# Substitutions in a minibinder against a DUF488 domain-containing protein

The target was a DUF488 domain-containing protein from Bacilli.

Target sequence: MTIEIQRIYENNQSEGTRILVDRVWPRGISKEDANLDFWLKELAPTTELRKWFNHDPKLYAAFKEKYAKELRDNESQKEAFEKLKSIISNTENDVILLFAAKDEQHNQAVVLQDLLN

Starting binder sequence: QRKFKSEEEKQAAMEKEFKENMDEFMFDLDDEIYGDPEFVLSPKEKEEYRAREYRIQHAFLRAMFEEWYRQQ

The two are predicted to dock like this:
């Protein structure tokens, strides 16, 4: 079992337990096409943090620390993170964390993958 | 697991989250349409594009939220 990340718009969908970790529903994707097992929208960075970060690579190190702090301190995000860990421990499949951002190296899914390793 | 005191409270929460999600989507869309110098359309074409994207996203998100809240 591995924890992978994949952009939700990728045509070649990875097999496994598919979990969307964006707060905003991905543009132009139906429920059927998303093919999700879970949408953990409360796990995503707060709207304020997302807009502050705005996918700026220069802010990524600070974003990572701020997001990790949100996951420890904010009750709804903390509960969602515990749910994510529970899903991981209960599946025999690979886990695929899905995100919409174009920057595949600097986003919340990467932070989550790092925190779970 | 969220628990609601009534169907009215559950519905109100869903509508609030739906509006917030749509507002955030539209903020990002407006930044694309009006904030990106590479996005070149006439004013009328921008309005039509924005309206189309809103309608499509609204339909998809409404369906997702109603299904998700029904299961809560």
């Amino acid at each position: 079992m591995t924890i992978e990340i994949q952009r939700i718009y990728e045509n070649n969908q990875s097999e496994g337990t598919r979990i969307l970790v964006d707060r905003v529903w991905p543009r132009g994707i139906s429920k059927e096409d998303a093919n999700l097992d879970f949408w953990l929208k409360e796990l995503a960075p707060t709207t304020e943090l997302r807009k502050w970060f705005n996918h700026d690579p220069k802010l990524y190190a600070a974003f990572k620390e701020k997001y990790a702090k949100e996951l420890r301190d904010n009750e709804s995000q903390k509960e969602a993170f515990e749910k994510l860990k529970s899903i991981i421990s209960n599946t025999e499949n690979d886990v695929i964390l899905l995100f919409a951002a174009k920057d595949e190296q600097h986003n919340q899914a990467v932070v989550l993958q790092d925190l779970l390793n | 697991q969220r628990k609601f005191k009534s169907e009215e409270e559950k519905q109100a929460a869903m509508e609030k989250e739906f509006k917030e999600n749509m507002d955030e989507f539209m903020f990002d869309l407006d930044d694309e349409i009006y904030g990106d110098p590479e996005f070149v359309l006439s004013p009328k074409e921008k309005e039509e594009y924005r309206a189309r994207e809103y309608r499509i996203q609204h339909a998809f998100l409404r369906a997702m939220f109603e299904e998700w809240y029904r299961q809560q």

None of these binders was made or assayed, and all structures and outcomes are computed predictions.

## Design 1: R2L, L29F, L61K

In the starting binder, the first template, Arg2 formed a salt bridge with target Glu42, Leu29 grazed target Arg27, and Leu61 rested on target Trp25. With the three substitutions, predicted affinity decreased. No reliable binding pose emerged. Lysine may have been too polar beside the tryptophan, but its effect was not isolated.

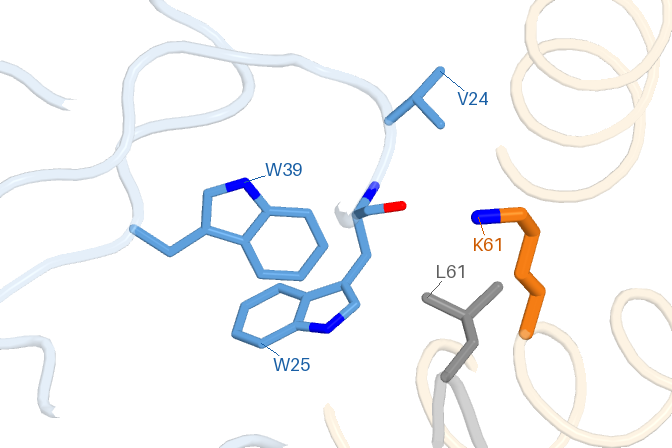
L61K near target Val24, Trp25 and Trp39, with the old side chain gray, the new one orange and target residues blue. Throughout, dashed lines are the polar contacts of just the one model drawn; a bond that most other predictions lack is treated as absent in the text.

## Design 2: E24L, Q57I, F60I

Binder Glu24 touched target Val24, hydrogen-bonded to Thr47 and paired with Arg50. On helix 2, Gln57 bonded to the backbone of target Trp25 and Gly28, while Phe60 covered target Gly28 through Ser30. The design underperformed in silico and could not be placed confidently, possibly because aliphatic side chains cannot supply those polar bonds.

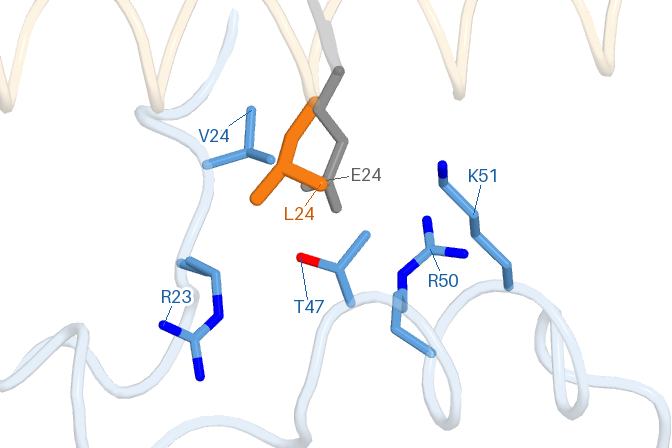
E24L among target Arg23, Val24, Thr47, Arg50 and Lys51.

## Design 3: E17V, E32R, E67V

Binder Glu17 and Glu32 formed salt bridges with target Lys41 and Arg27, respectively, and Glu67 lay against target Lys31. The predicted effect was strongly negative, with no dependable pose. Removing acids and adding an arginine probably spoiled the charge match with this basic surface.

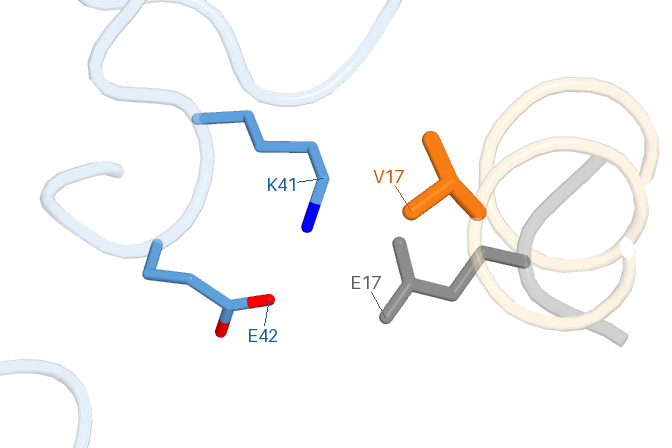
E17V beside target Lys41 and Glu42.

## Design 4: F60V

Binder Phe60 covered the target loop from Gly28 to Ser30. Valine was predicted to be harmless, though it was not adopted. It only brushed target Trp25, Ile29 and Ser30, suggesting that the aromatic ring had contributed little.

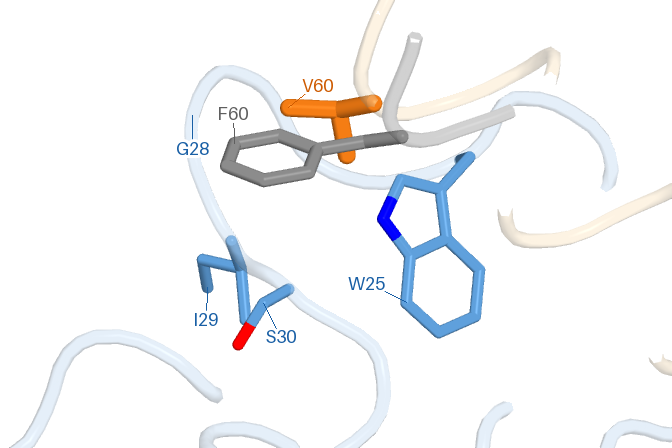
F60V near target Trp25, Gly28, Ile29 and Ser30.

## Design 5: F27M, D28S, E53Q

Binder Phe27 leaned on target Lys51, while Asp28 and Glu53 paired with target Arg50 and Arg27, respectively. Predicted affinity decreased, and the pose was uncertain. Neutralizing the arginines' partners was a plausible cause, although the methionine may have contributed.

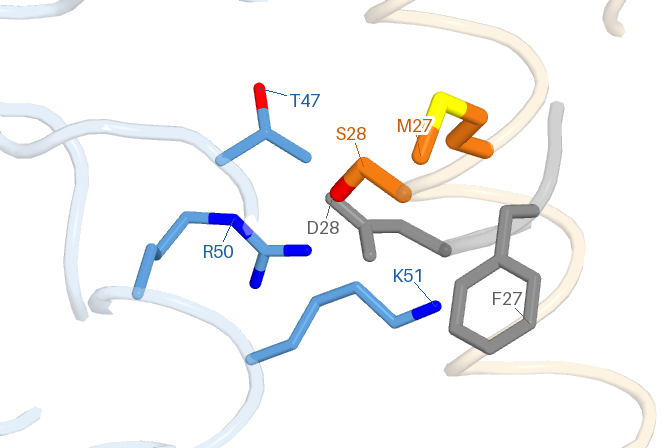
F27M and D28S facing target Thr47, Arg50 and Lys51.

## Design 6: N21Q

Asn21, on binder helix 1, hydrogen-bonded to the backbone of target Arg23 and Trp25. Predicted affinity hardly changed, so the template stayed. Glutamine touched target Trp39 and preserved both bonds, apparently doing the same job as the shorter amide.

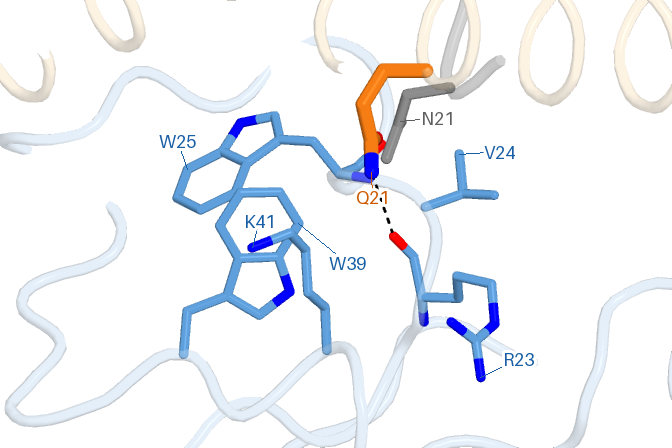
N21Q near target Arg23, Trp25 and Trp39.

## Design 7: W68E

Trp68, late in binder helix 2, made only glancing contact with target Trp39. Glutamate increased predicted affinity, and this design became the template. Glu68 formed a salt bridge with target Lys41, probably a better use of the position than a largely idle ring. Elsewhere, binder Glu24 gained a salt bridge with target Arg23, Phe60 shifted toward target Trp25, and Asn21 lost its bond to that tryptophan's backbone.

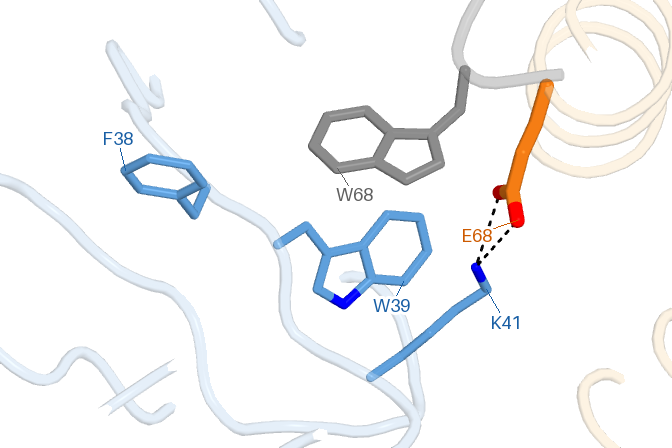
W68E beside target Phe38, Trp39 and Lys41.

## Design 8: E24L

Binder Glu24 now bridged target Arg23 and Arg50 and bonded to Thr47. The predicted effect of leucine was neutral, and the template kept glutamate. Leu24 nestled against target Val24, Thr47, Arg50 and Lys51, while binder Asp23 paired with that lysine. These contacts may have offset the lost polar bonds.

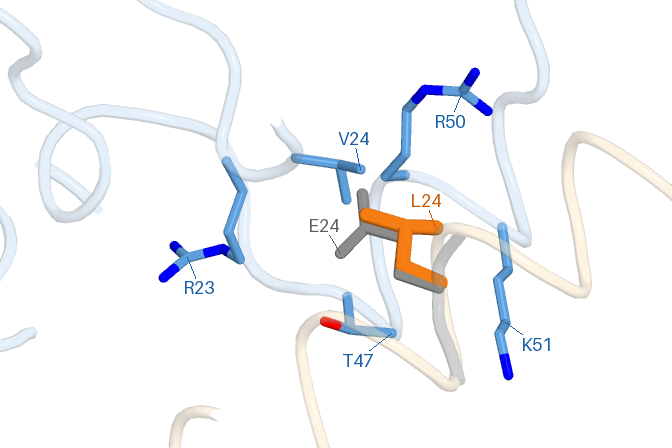
E24L with target Arg23, Val24, Thr47, Arg50 and Lys51.

## Design 9: F60Q

In this template, Phe60 rested on target Trp25. The glutamine design outperformed it in silico and became the new template. Gln60 hydrogen-bonded to the backbone of target Ile29, which neither a phenylalanine nor a valine side chain can do, and this likely explained the gain. Binder Leu61 also reached target Trp39, and Glu67 paired with target Lys31.

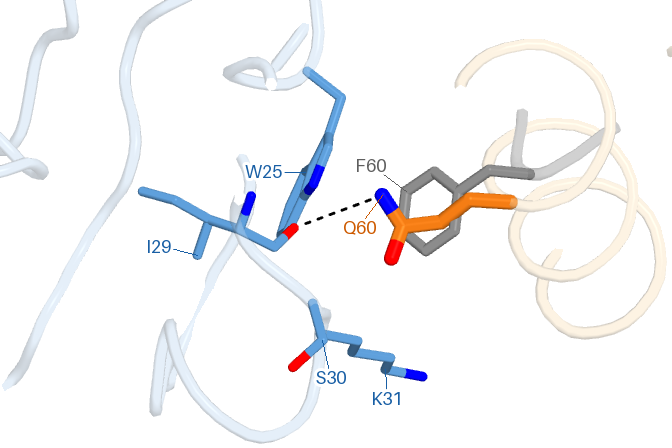
F60Q alongside target Trp25, Ile29, Ser30 and Lys31.

## Design 10: Q57W, Q60H, M64T

Binder Gln57 and Gln60 bonded to the backbone of target Trp25 and Ile29, and Met64 sat among target Trp25, Lys31 and Trp39. These substitutions were predicted to be very harmful, leaving no trustworthy pose. Bulky rings may have disrupted the backbone bonds, while threonine is shorter than methionine and less suited to a helix.

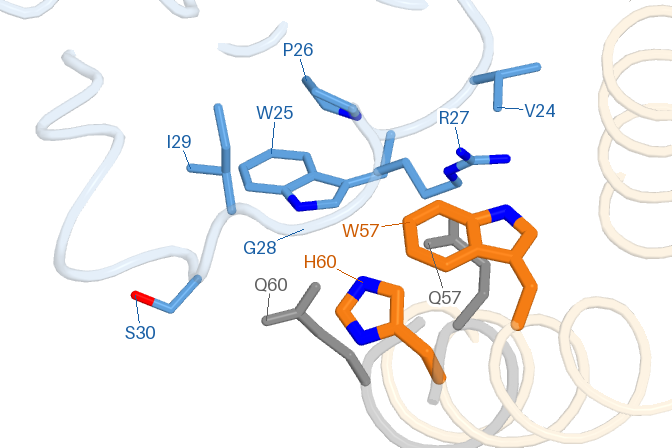
Q57W and Q60H along the target loop from Val24 to Ser30.

## Design 11: N21H

Binder Asn21 retained its bond to the backbone of target Arg23. Histidine performed about equally in silico and was not adopted. It added a backbone bond to target Trp25 and contact with Val24, Trp25 and Trp39, but binder Glu67 lost its salt bridge, perhaps cancelling the benefit.

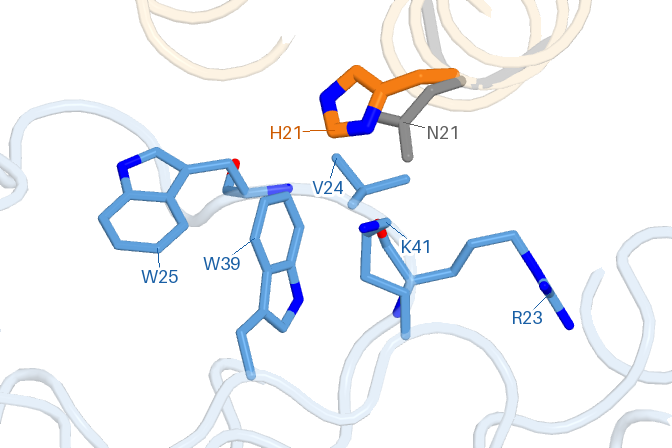
N21H near target Arg23, Val24, Trp25 and Trp39.

## Design 12: E17D, E24L, Y49F

Binder Glu17 paired with target Lys41, Glu24 bridged target Arg23 and Arg50, and Tyr49 hydrogen-bonded to target Arg27. Predicted affinity held steady, as did the template. Asp17 kept the salt bridge, Leu24 traded charge pairing for packing, and Phe49 only skimmed the arginine. The tyrosine hydroxyl seemed dispensable in this combination.

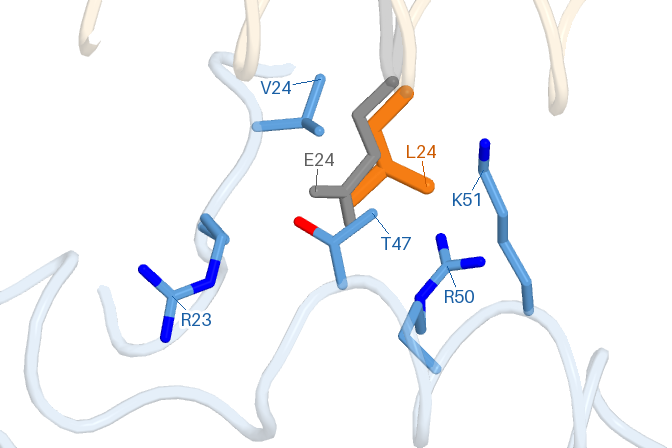
E24L facing target Arg23, Val24, Arg50 and Lys51.

## Design 13: E32D

Glu32, on binder helix 1, formed a salt bridge with target Arg27. With aspartate, predicted affinity decreased sharply, and no reliable pose was found. The charge was unchanged but the side chain was one methylene shorter, so reach and geometry probably mattered here.

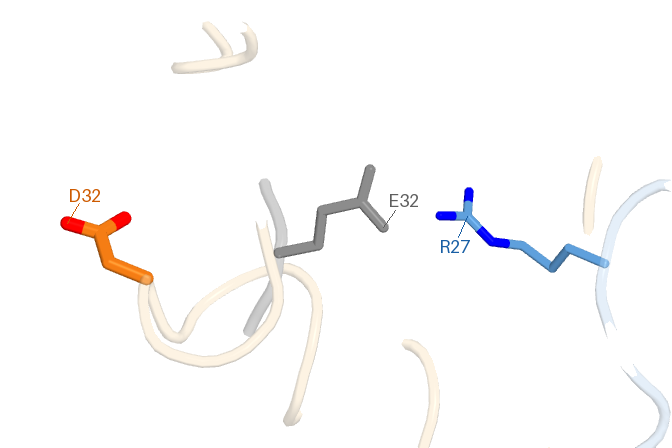
E32D near target Arg27, with the variant laid onto the template's pose.

## Design 14: N21L, D31Y, E32Y

Binder Asn21 bonded to the backbone of target Arg23, Asp31 grazed target Asn54, and Glu32 paired with target Arg27. The predicted effect was negative. Leu21 lay against target Arg23 and Lys41, Tyr31 stayed peripheral, and Tyr32 leaned on target Arg27. That arginine also lost its bonds to binder Tyr49 and Glu53, so a dismantled polar network may have been responsible.

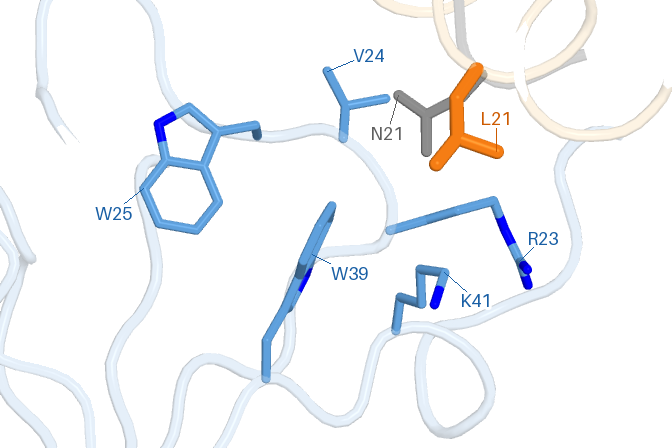
N21L among target Arg23, Trp25, Trp39 and Lys41.

## Design 15: D31N

Binder Asp31 scarcely reached target Asn54. Asparagine was predicted to be harmless but was not carried forward. It hydrogen-bonded to that residue, a contact perhaps too peripheral to matter.

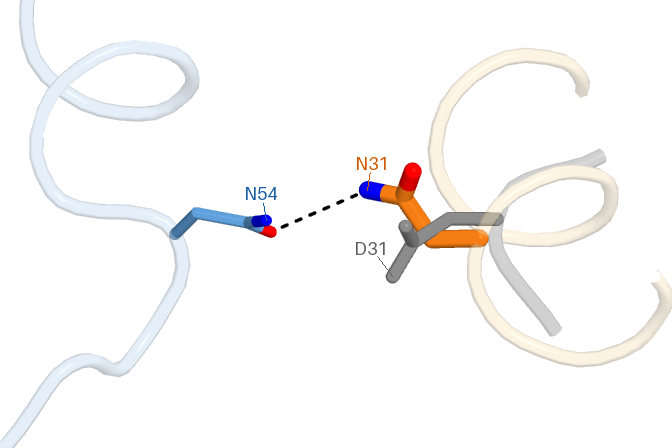
D31N beside target Asn54.

## Design 16: L61M

Binder Leu61 rested against target Trp39. Methionine left predicted affinity about the same, and the template was retained. Met61 spanned target Trp25 and Trp39, but binder Phe65 lost contact with the latter and Glu67 lost its salt bridge, possibly an even trade.

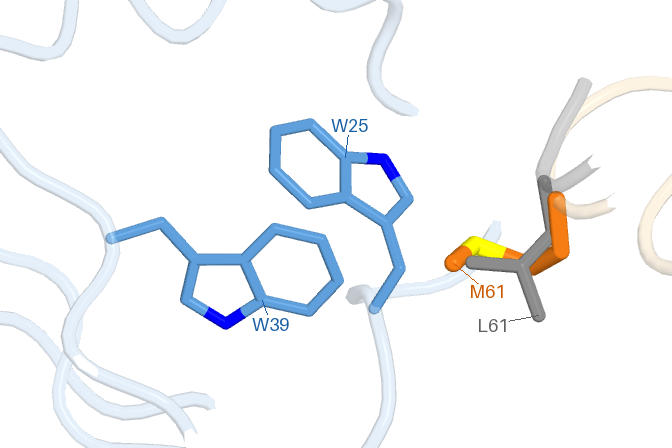
L61M with target Trp25 and Trp39.

## Design 17: Q1M, F27L, D31L

Binder Gln1 had no lasting target contact, Phe27 lay on target Lys51, and Asp31 brushed target Asn54. The design underperformed in silico. Leu27 still touched the lysine, while Met1 and Leu31 made no stable contact. Binder Glu24 lost its bridge to target Arg23, but gains elsewhere left the result without a clear explanation.

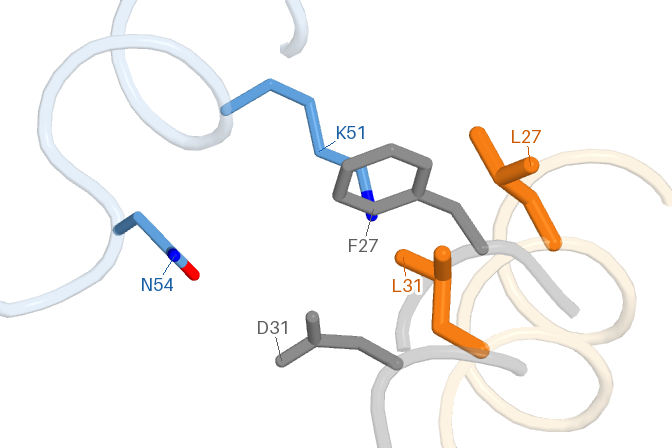
F27L and D31L near target Lys51 and Asn54.

## Design 18: N21H, E24L, L61M

Binder Asn21 bonded to the backbone of target Arg23, Glu24 paired with target Arg23 and Arg50, and Leu61 touched target Trp39. Together, the substitutions increased predicted affinity and were kept. His21 touched target Val24 and bonded to the Trp25 backbone. Leu24 fitted among target Arg23, Val24, Thr47, Arg50 and Lys51, and Met61 contacted target Trp25 and Trp39. Each substitution had been neutral alone (E24L on an earlier template), so small packing gains may have added up.

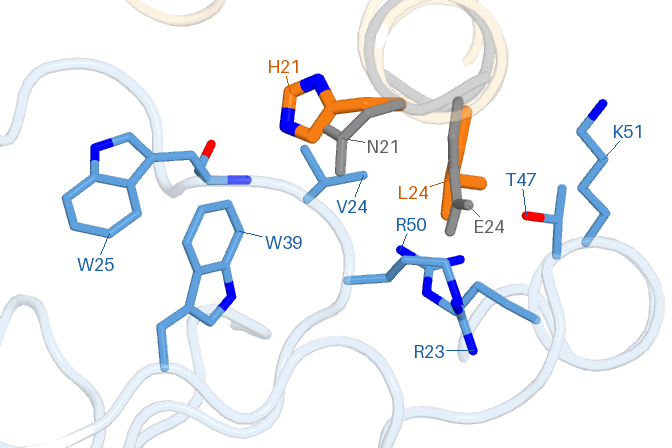
E24L and N21H with target Arg23, Val24, Trp25, Thr47, Arg50 and Lys51.

## The binder with N21H, E24L, F60Q, L61M and W68E

Design 18 was the best overall. It far outperformed the starting binder in silico, and its interface was modelled with confidence.

Final sequence: QRKFKSEEEKQAAMEKEFKEHMDLFMFDLDDEIYGDPEFVLSPKEKEEYRAREYRIQHAQMRAMFEEEYRQQ

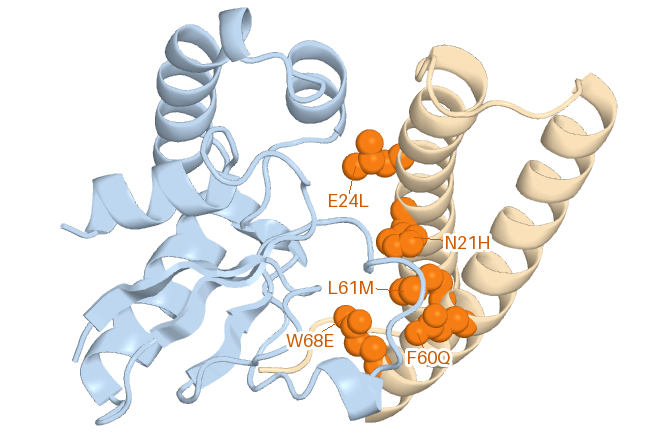
The final complex, with the target pale blue, the binder pale orange and side chains that differ from the start as orange spheres.

## What the target wants from a binder

The predictions favored acids facing the target's basic residues: binder Glu32 and Glu53 at target Arg27, Asp28 at target Arg50, and Glu17 and Glu68 at target Lys41. Along the target's loop backbone at Trp25 and Ile29, they favored hydrogen-bonding side chains, supplied by binder His21, Gln57 and Gln60.

Nonpolar packing completed the modelled interface. Binder Met61 and Met64 covered target Trp25 and Trp39, while Leu24, Phe25 and Phe27 lay against target Val24 and nearby arginine and lysine side chains. Binder His21, Leu24 and Met61 were favored as a set.

The clearest thing to avoid was shortening binder Glu32. Less certainly, because these substitutions came in groups, the predictions disfavored removing the acids around target Arg27, placing lysine at binder position 61, or combining bulky residues at 57 and 60 with a short one at 64.